Biochemist: The target is a DUF3343 domain-containing protein from Eubacteriales, possibly just one domain of it, and the binder is a nanobody.

The target sequence is: MERTEFYVISFENTHSAMEAQKILRPRYSITVIPTLREVSQSCGISVMLPPMDQQEAITAANSLGMEKGMFQLYFAKGDKNHRQVEAIQI

The starting nanobody is: QVQLVESGGGLVRTGGSLRLSCAASGSLLGPKRTKWYRQAPGLQREWIATIHRDGVVLYASSVEGRFTGSRENEETVYLYLNNLEPEDTAVYYCEVVFMANDRSYWGQGTQVTVSS

In silico complex, binder last:
């Protein structure tokens, strides 16, 4: 089942993506997805967060304790044929 | 069968304090996380805190420094509401996600009313 609205965290490298999964998986029902085509981050895997509002998502992303250049939070809307992706300031 | 009981609401004056509790039972593995929300009349429901199974608590900026969350045990969390203001008046809800099924359950809410 494809979600049509979600927050997703994308990463500069694979190491950061793997570390983020270790931190988030015990706390959230995350889904690992291919990095969206609309996102230009270097790492090809991303972490989709469970449904939550924007401030909650920002707080969850910042709880990673990573340098700001290593990850970015996005909000995605639409199905894969008509998706809009917005970078969220954290 | 999952049972979710919120309590601790009431009427207090400005500057007062309350302790809300959310007790969740009916799953052998217990909660993964408990989230607190509030909803004032005419407004959208607002996320205010998440209390994770490991005891880590994340707060919305609107309540950080005034509200404190804690996990008492696997089934029960508290939310301490300090320095309450009339703008904190709302129905407070807990949402619990269980480890066993990753499903979300909601309480029916507890009213907090802060008078001047």
């Amino acid at each position: 089942m494809e979600r049509t609205e979600f927050y997703v965290i994308s990463f500069e490298n694979t190491h950061s993506a793997m570390e983020a999964q270790k931190i988030l998986r015990p706390r959230y029902s995350i889904t690992v997805i291919p990095t969206l085509r609309e996102v230009s981050q270097s790492c090809g895997i991303s972490v989709m967060l469970p449904p939550m509002d924007q401030q909650e998502a920002i707080t969850a992303a910042n709880s990673l304790g990573m340098e700001k250049g290593m990850f970015q939070l996005y909000f995605a809307k639409g199905d894969k044929n008509h998706r809009q992706v917005e970078a969220i300031q954290i | 069968q999952v049972q979710l009981v919120e309590s601790g609401g009431g009427l207090v004056r400005t500057g007062g304090s309350l302790r809300l509790s959310c007790a969740a039972s009916g799953s052998l593995l217990g909660p993964k996380r408990t989230k607190w929300y509030r909803q004032a009349p005419g407004l959208q429901r607002e996320w205010i805190a998440t209390i994770h199974r490991d005891g880590v608590v994340l707060y919305a900026s609107s309540v950080e420094g005034r509200f404190t969350g804690s996990r008492e045990n696997e089934e029960t969390v508290y939310l301490y509401l300090n320095n309450l203001e009339p703008e904190d008046t709302a129905v407070y809800y807990c949402e619990v996600v269980f480890m066993a099924n990753d499903r979300s359950y909601w309480g029916q809410g507890t009213q907090v009313t802060v008078s001047s």

What is the site like?

Structural biologist: It is largely helical. Numbering each chain sequentially, target Arg27, Tyr28 and Ser29 meet the nanobody's CDR loops, while a target helix bearing Gln55, Glu56, Thr59 and Ser63 meets both loops and framework. Every structure and outcome here is computed rather than measured.

Biochemist: Does changing the nanobody's Leu58 to Gly, Tyr59 to Leu and Val97 to Pro improve binding?

Structural biologist: No, predicted binding declines. Leu58 in CDR2 rests against target Thr59 and Ser63, packing that glycine cannot supply. The mutant has no reliable pose, though, and proline might also distort CDR3.

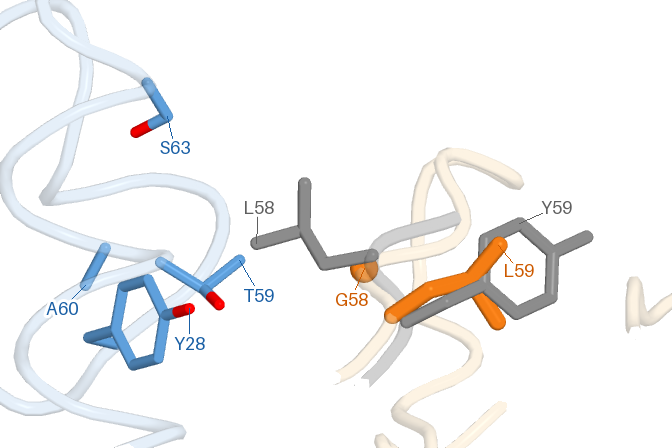
Leu58 to Gly and Tyr59 to Leu, with old side chains gray, new ones orange, and target Tyr28, Thr59, Ala60 and Ser63 blue. Throughout, dashed lines are the polar contacts of just the one model drawn; the text goes by what most predictions agree on, which may be fewer bonds.

Biochemist: Does Asp54 to Glu hurt or help?

Structural biologist: It hurts, by prediction. Asp54 in CDR2 forms a salt bridge with target Arg27. Glutamate keeps the charge but yields no trustworthy pose, suggesting that length matters too.

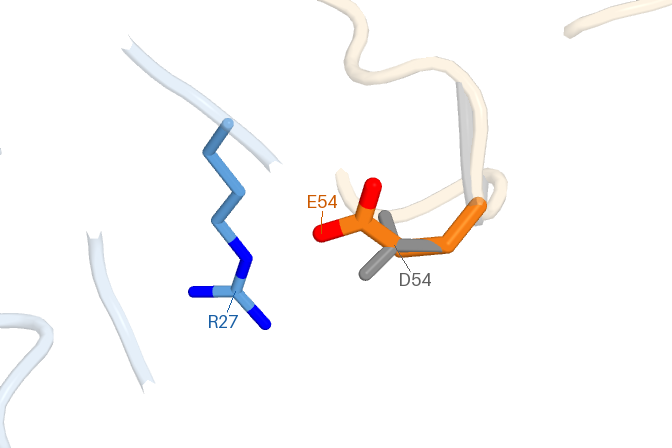
Asp54 to Glu, overlaid on the earlier pose beside target Arg27.

Biochemist: Would I regret ordering His52 to Tyr?

Structural biologist: Probably; modelled binding gets worse. His52 in CDR2 lies against target Arg27 and Tyr28, hydrogen-bonding to the latter. Tyrosine's placement is uncertain, but its hydroxyl may fit poorly here.

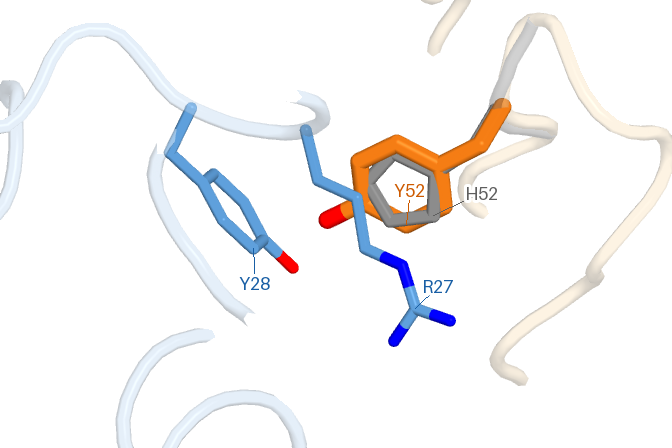
His52 to Tyr, overlaid beside target Arg27 and Tyr28.

Biochemist: Do Asp54 to Tyr, Val56 to Thr and Asp102 to Ser make a weaker binder?

Structural biologist: Yes, a weaker one is predicted. Asp54 and Val56 both engage target Arg27, and Asp102 in CDR3 hydrogen-bonds to target Ser29. Losing the salt bridge is a plausible cause, but there is no dependable structure to check.

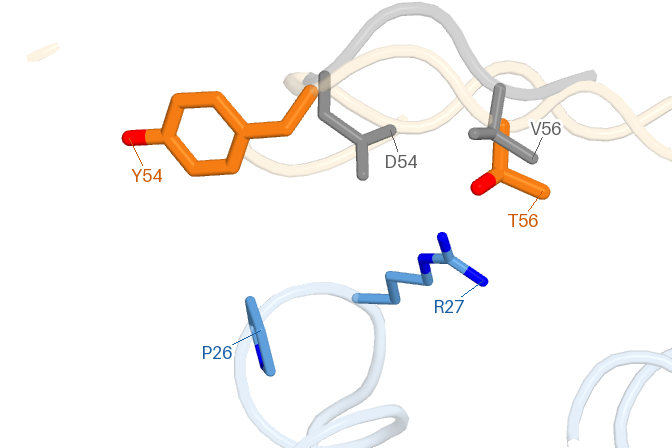
Asp54 to Tyr and Val56 to Thr, overlaid near target Pro26 and Arg27.

Biochemist: Does His52 to Leu with Asp54 to Asn improve on the running best?

Structural biologist: No, computed binding declines. The ring and the negative charge beside target Arg27 disappear together, and no clear pose emerges. Either loss could be responsible.

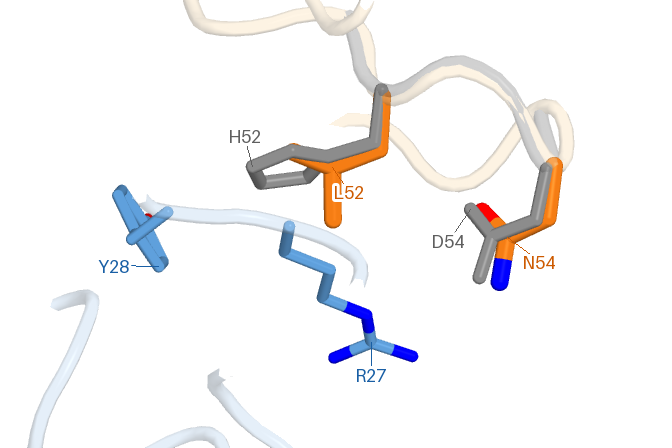
His52 to Leu and Asp54 to Asn, overlaid near target Arg27 and Tyr28.

Biochemist: Say whether Thr50 to Gln hurts or helps.

Structural biologist: It hurts predicted binding. Thr50 in CDR2 only grazes target Glu56. The longer glutamine may crowd that spot, though its contacts cannot be assigned.

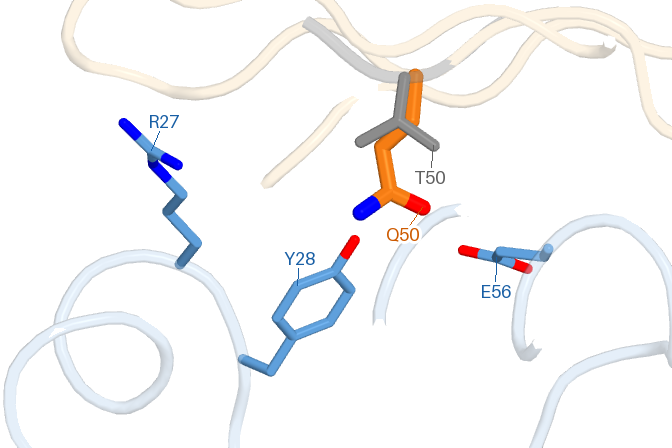
Thr50 to Gln near target Arg27, Tyr28 and Glu56.

Biochemist: Is Tyr59 to Leu alone something I'd regret?

Structural biologist: Not really; expected binding is about the same. Either side chain merely brushes target Thr59. The earlier loss involving this substitution therefore probably comes from Gly58, Pro97 or both. The starting design remains the running best.

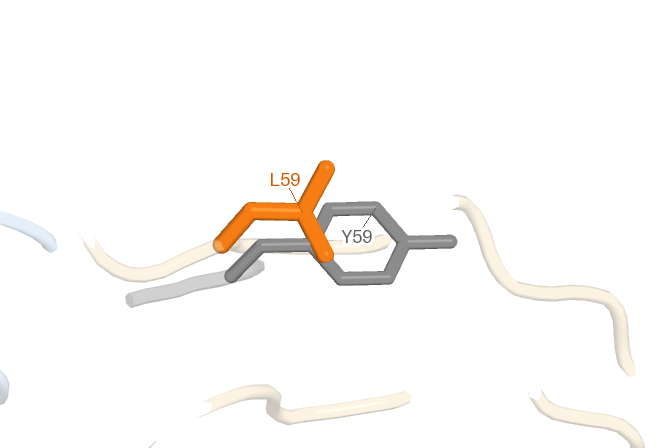
Tyr59 to Leu, with no target residue close enough to draw.

Biochemist: Does Leu58 to Phe with Tyr59 to Met weaken binding?

Structural biologist: Yes, the prediction is weaker, with no settled pose. Since binder position 59 tolerates leucine, I suspect Phe58, whose ring may be too bulky against target Thr59 and Ser63.

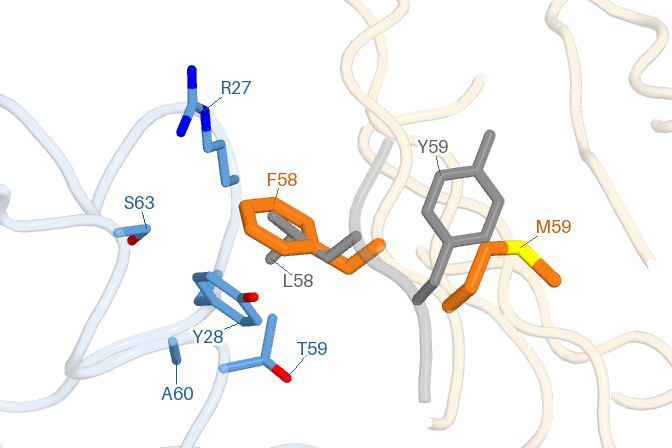
Leu58 to Phe and Tyr59 to Met near target Arg27, Tyr28, Thr59, Ala60 and Ser63.

Biochemist: Is binding improved by Leu58 to Lys?

Structural biologist: No, it is predicted to decline. The mutant cannot be placed reliably, but a flexible, charged side chain seems a poor replacement for leucine's nonpolar contact with the target helix.

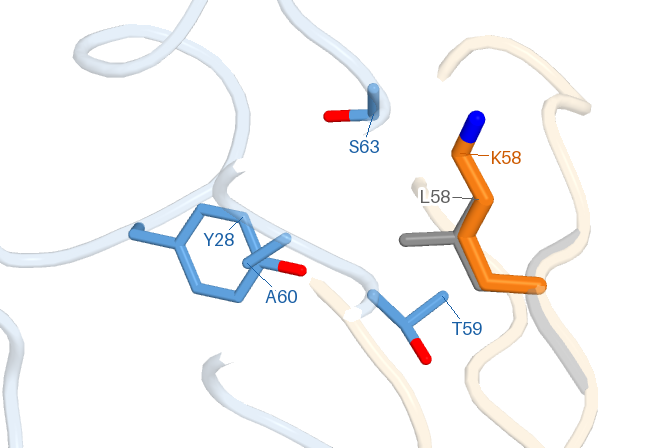
Leu58 to Lys, overlaid near target Tyr28, Thr59, Ala60 and Ser63.

Biochemist: Does His52 to Phe help or hurt?

Structural biologist: It helps predicted binding greatly, and becomes the running best. Phe52 still presses against target Arg27 and Tyr28, without histidine's hydrogen bond. Given that tyrosine does worse than histidine, the spot appears to prefer a wholly nonpolar ring.

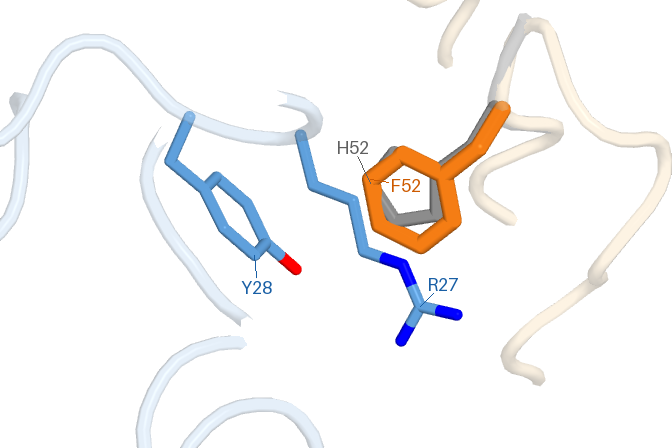
His52 to Phe beside target Arg27 and Tyr28.

Biochemist: Would I regret adding Lys35 to Arg?

Structural biologist: No, it improves modelled binding and is carried forward. This CDR1 position keeps its packing and salt bridge with target Glu56, which arginine's broader charged group may engage better. Elsewhere, Thr50 gains a hydrogen bond to that glutamate, framework Trp47 reaches target Asp53, and Leu58 trades target Ser63 for Ala60.

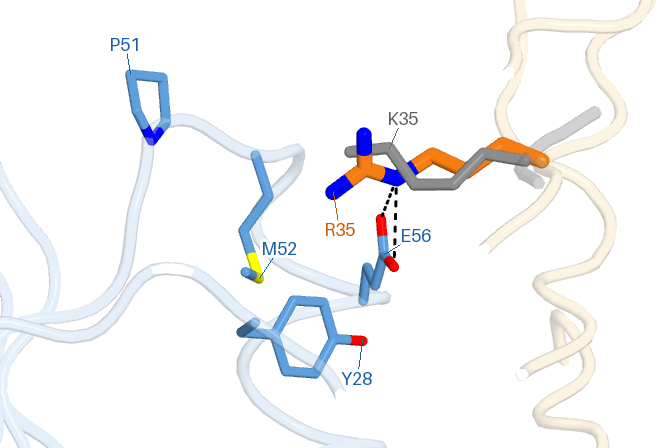
Lys35 to Arg near target Tyr28, Pro51, Met52 and Glu56.

Biochemist: Do Lys32 to Phe and Asp54 to Thr make it weaker?

Structural biologist: Yes, far weaker in the prediction, with no credible pose. Lys32 in CDR1 leans on target Arg27, and Asp54 pairs with its charge. Threonine cannot replace that salt bridge, though Phe32 may share the blame.

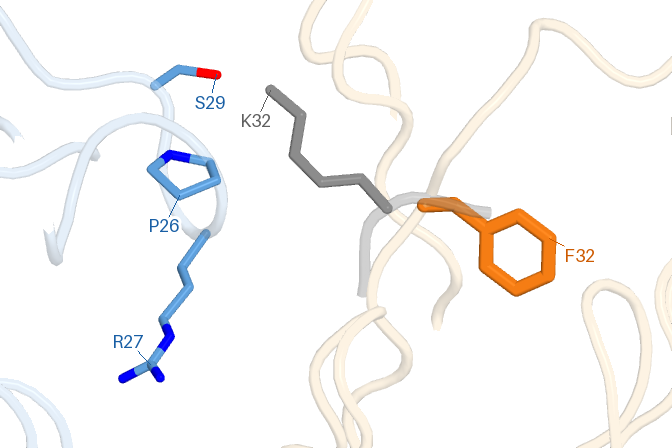
Lys32 to Phe, overlaid near target Pro26, Arg27 and Ser29.

Biochemist: Compared with the running best, do Leu29 to Ser and Val56 to Gly improve binding?

Structural biologist: Yes, computed binding improves, and both are kept. Binder position 29 has no consistent target contact either way, while Gly56 gives up most of valine's contact with target Arg27. The contacts don't explain this gain.

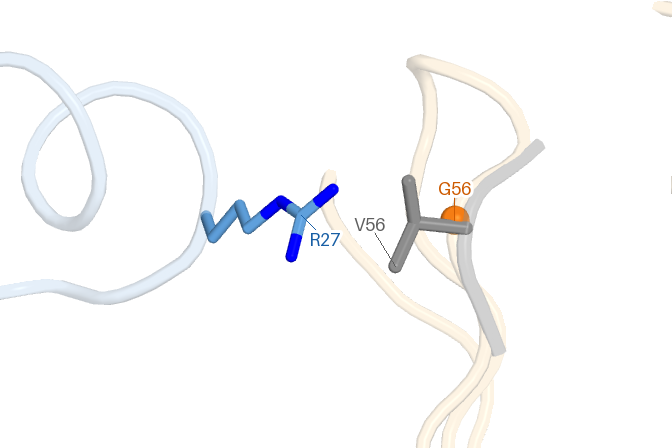
Val56 to Gly beside target Arg27.

Biochemist: Does Arg33 to Tyr with Asp102 to Asn hurt or help?

Structural biologist: Neither; predicted binding is on a par, so the running best stands. Tyr33 in CDR1 retains contact with target Tyr28 but loses the hydrogen bond to target Arg27's backbone. Arg35 gains one to target Pro51's backbone, perhaps compensating, and Asn102 preserves the bond to target Ser29.

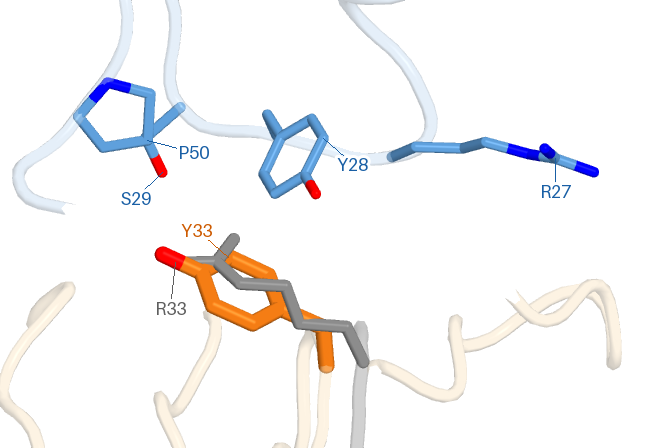
Arg33 to Tyr near target Arg27, Tyr28, Ser29 and Pro50.

Biochemist: Is Asp54 to Val an order I'd regret?

Structural biologist: Probably; expected binding gets much worse. Valine cannot pair with target Arg27, and the mutant finds no convincing pose. As a lone substitution, it strengthens the case for that salt bridge.

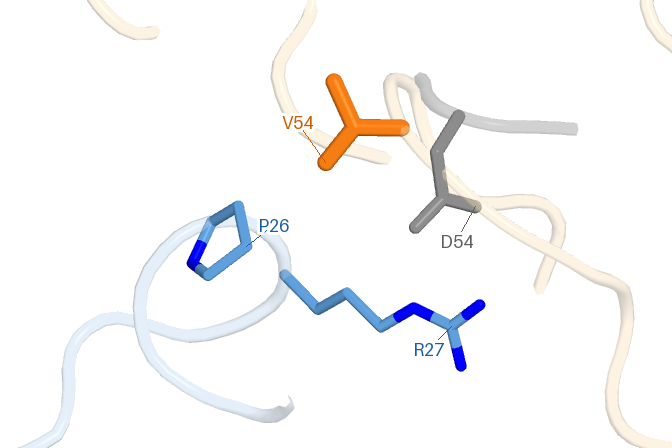
Asp54 to Val, overlaid near target Pro26 and Arg27.

Biochemist: Is the binder weaker with Phe52 to Asp and Asp102 to Pro?

Structural biologist: Yes, predicted binding falls sharply, and the pose is uncertain. A small charged group replaces the ring against target Arg27 and Tyr28, while proline lacks a polar side chain for target Ser29. Both could contribute.

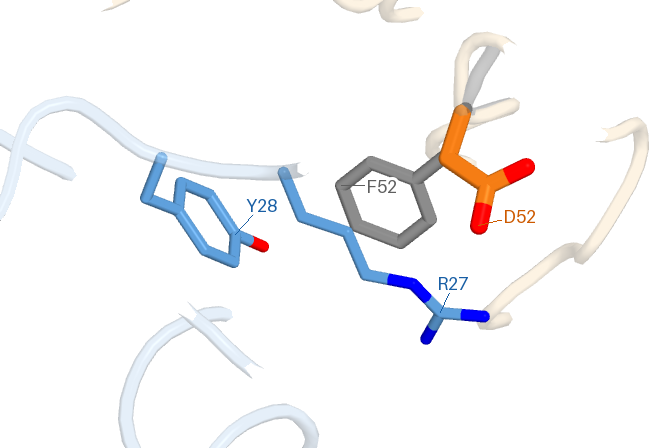
Phe52 to Asp, overlaid beside target Arg27 and Tyr28.

Biochemist: Does Leu58 to Arg beat the running best?

Structural biologist: No, modelled binding declines steeply. Leucine sits against target Thr59 and Ala60; arginine keeps the threonine contact but brings positive charge close to target Arg27, probably repelling it. Although Met99 in CDR3 gains packing on target Arg27 and Tyr28, Lys32 loses its contacts with target Arg27 and Ser29, and Arg33 loses its bond to the target backbone.

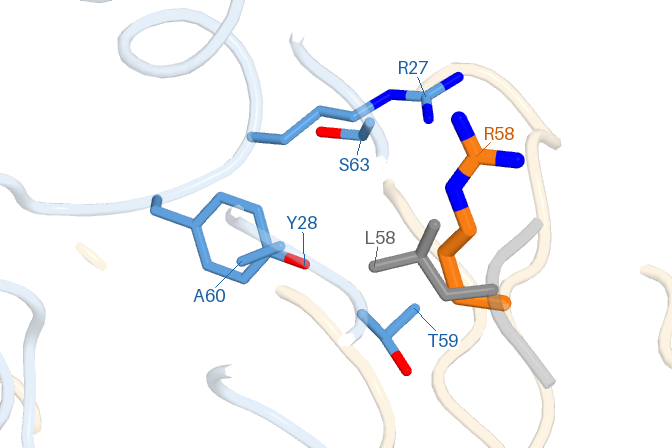
Leu58 to Arg near target Arg27, Tyr28, Thr59, Ala60 and Ser63.

Biochemist: Does Arg33 to Tyr alone hurt or help?

Structural biologist: Neither, by prediction, so it isn't adopted. Contact with target Tyr28 again persists, and the bond to target Arg27's backbone gives way to one between Arg35 and target Pro51's backbone, apparently an even trade.

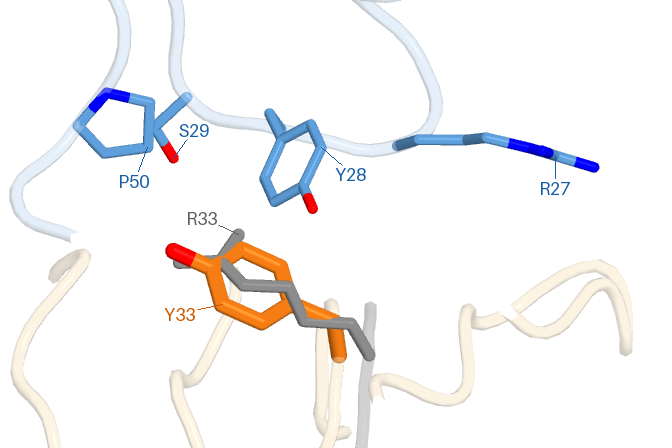
Arg33 to Tyr alone, near target Arg27, Tyr28, Ser29 and Pro50.

Biochemist: Would I regret combining Lys32 to His, Arg33 to Tyr and Asp102 to Thr?

Structural biologist: No, predicted binding improves, and all three stay. His32 lets go of target Arg27 and Ser29. Tyr33 makes the same trade as before, and Thr102 loses the hydrogen bond, only skimming target Ser29, Pro50 and Pro51. Leu58 gains packing against target Tyr28, and Met99 against target Arg27, while Trp47 leaves target Asp53 and Ser61 loses its bond to target Gln55. Since Tyr33 alone is neutral, the gain probably needs one or both partners, perhaps by allowing that new packing.

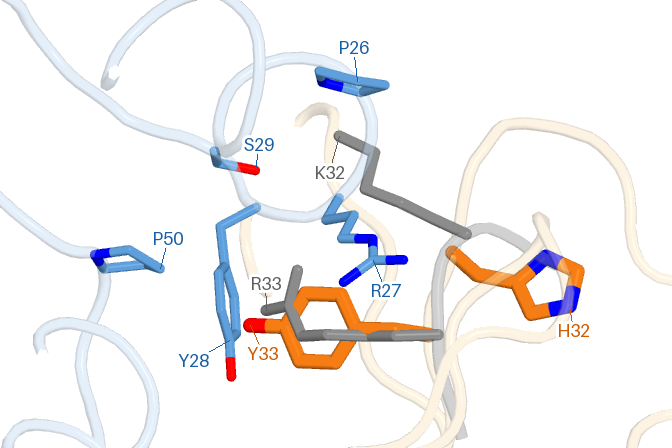
Arg33 to Tyr and Lys32 to His near target Pro26, Arg27, Tyr28, Ser29 and Pro50.

Biochemist: Which design is best overall?

Structural biologist: That mutant, carrying Ser29, His32, Tyr33, Arg35, Phe52, Gly56 and Thr102. Its predicted binding is far better than the starting nanobody's, and its interface is modelled with confidence.

Its sequence is: QVQLVESGGGLVRTGGSLRLSCAASGSLSGPHYTRWYRQAPGLQREWIATIFRDGGVLYASSVEGRFTGSRENEETVYLYLNNLEPEDTAVYYCEVVFMANTRSYWGQGTQVTVSS

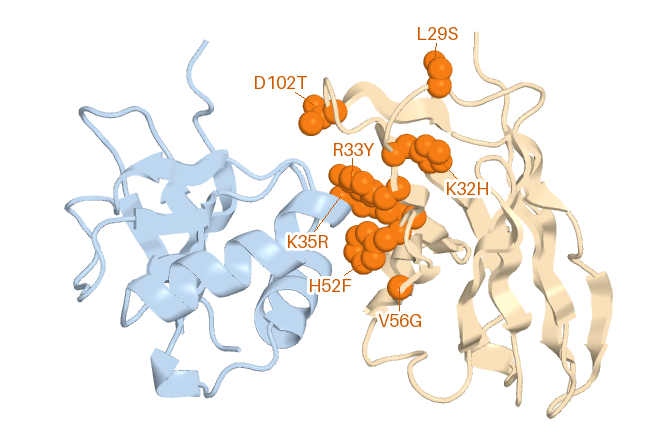
The final complex, with the target pale blue, the binder pale orange and side chains that differ from the start as orange spheres.

Biochemist: So what does this target want from a binder?

Structural biologist: The predictions favor nonpolar packing flanked by salt bridges. Around target Arg27 and Tyr28, that means phenylalanine at binder position 52, supported by Tyr33 and Met99, with a short acidic Asp54 pairing with the arginine. Along the target helix, they favor Arg35 and a small, polar Thr50 facing target Glu56, with Leu58 against target Thr59 and Ala60. Trp47 also packs on that helix, though neither it nor Met99 is varied.

They disfavor lengthening or neutralizing Asp54, tyrosine at binder position 52, glutamine at 50 and positive charge at 58. Leucine or aspartate at 52 and glycine or phenylalanine at 58 also look unfavorable, though that evidence comes only from combined substitutions.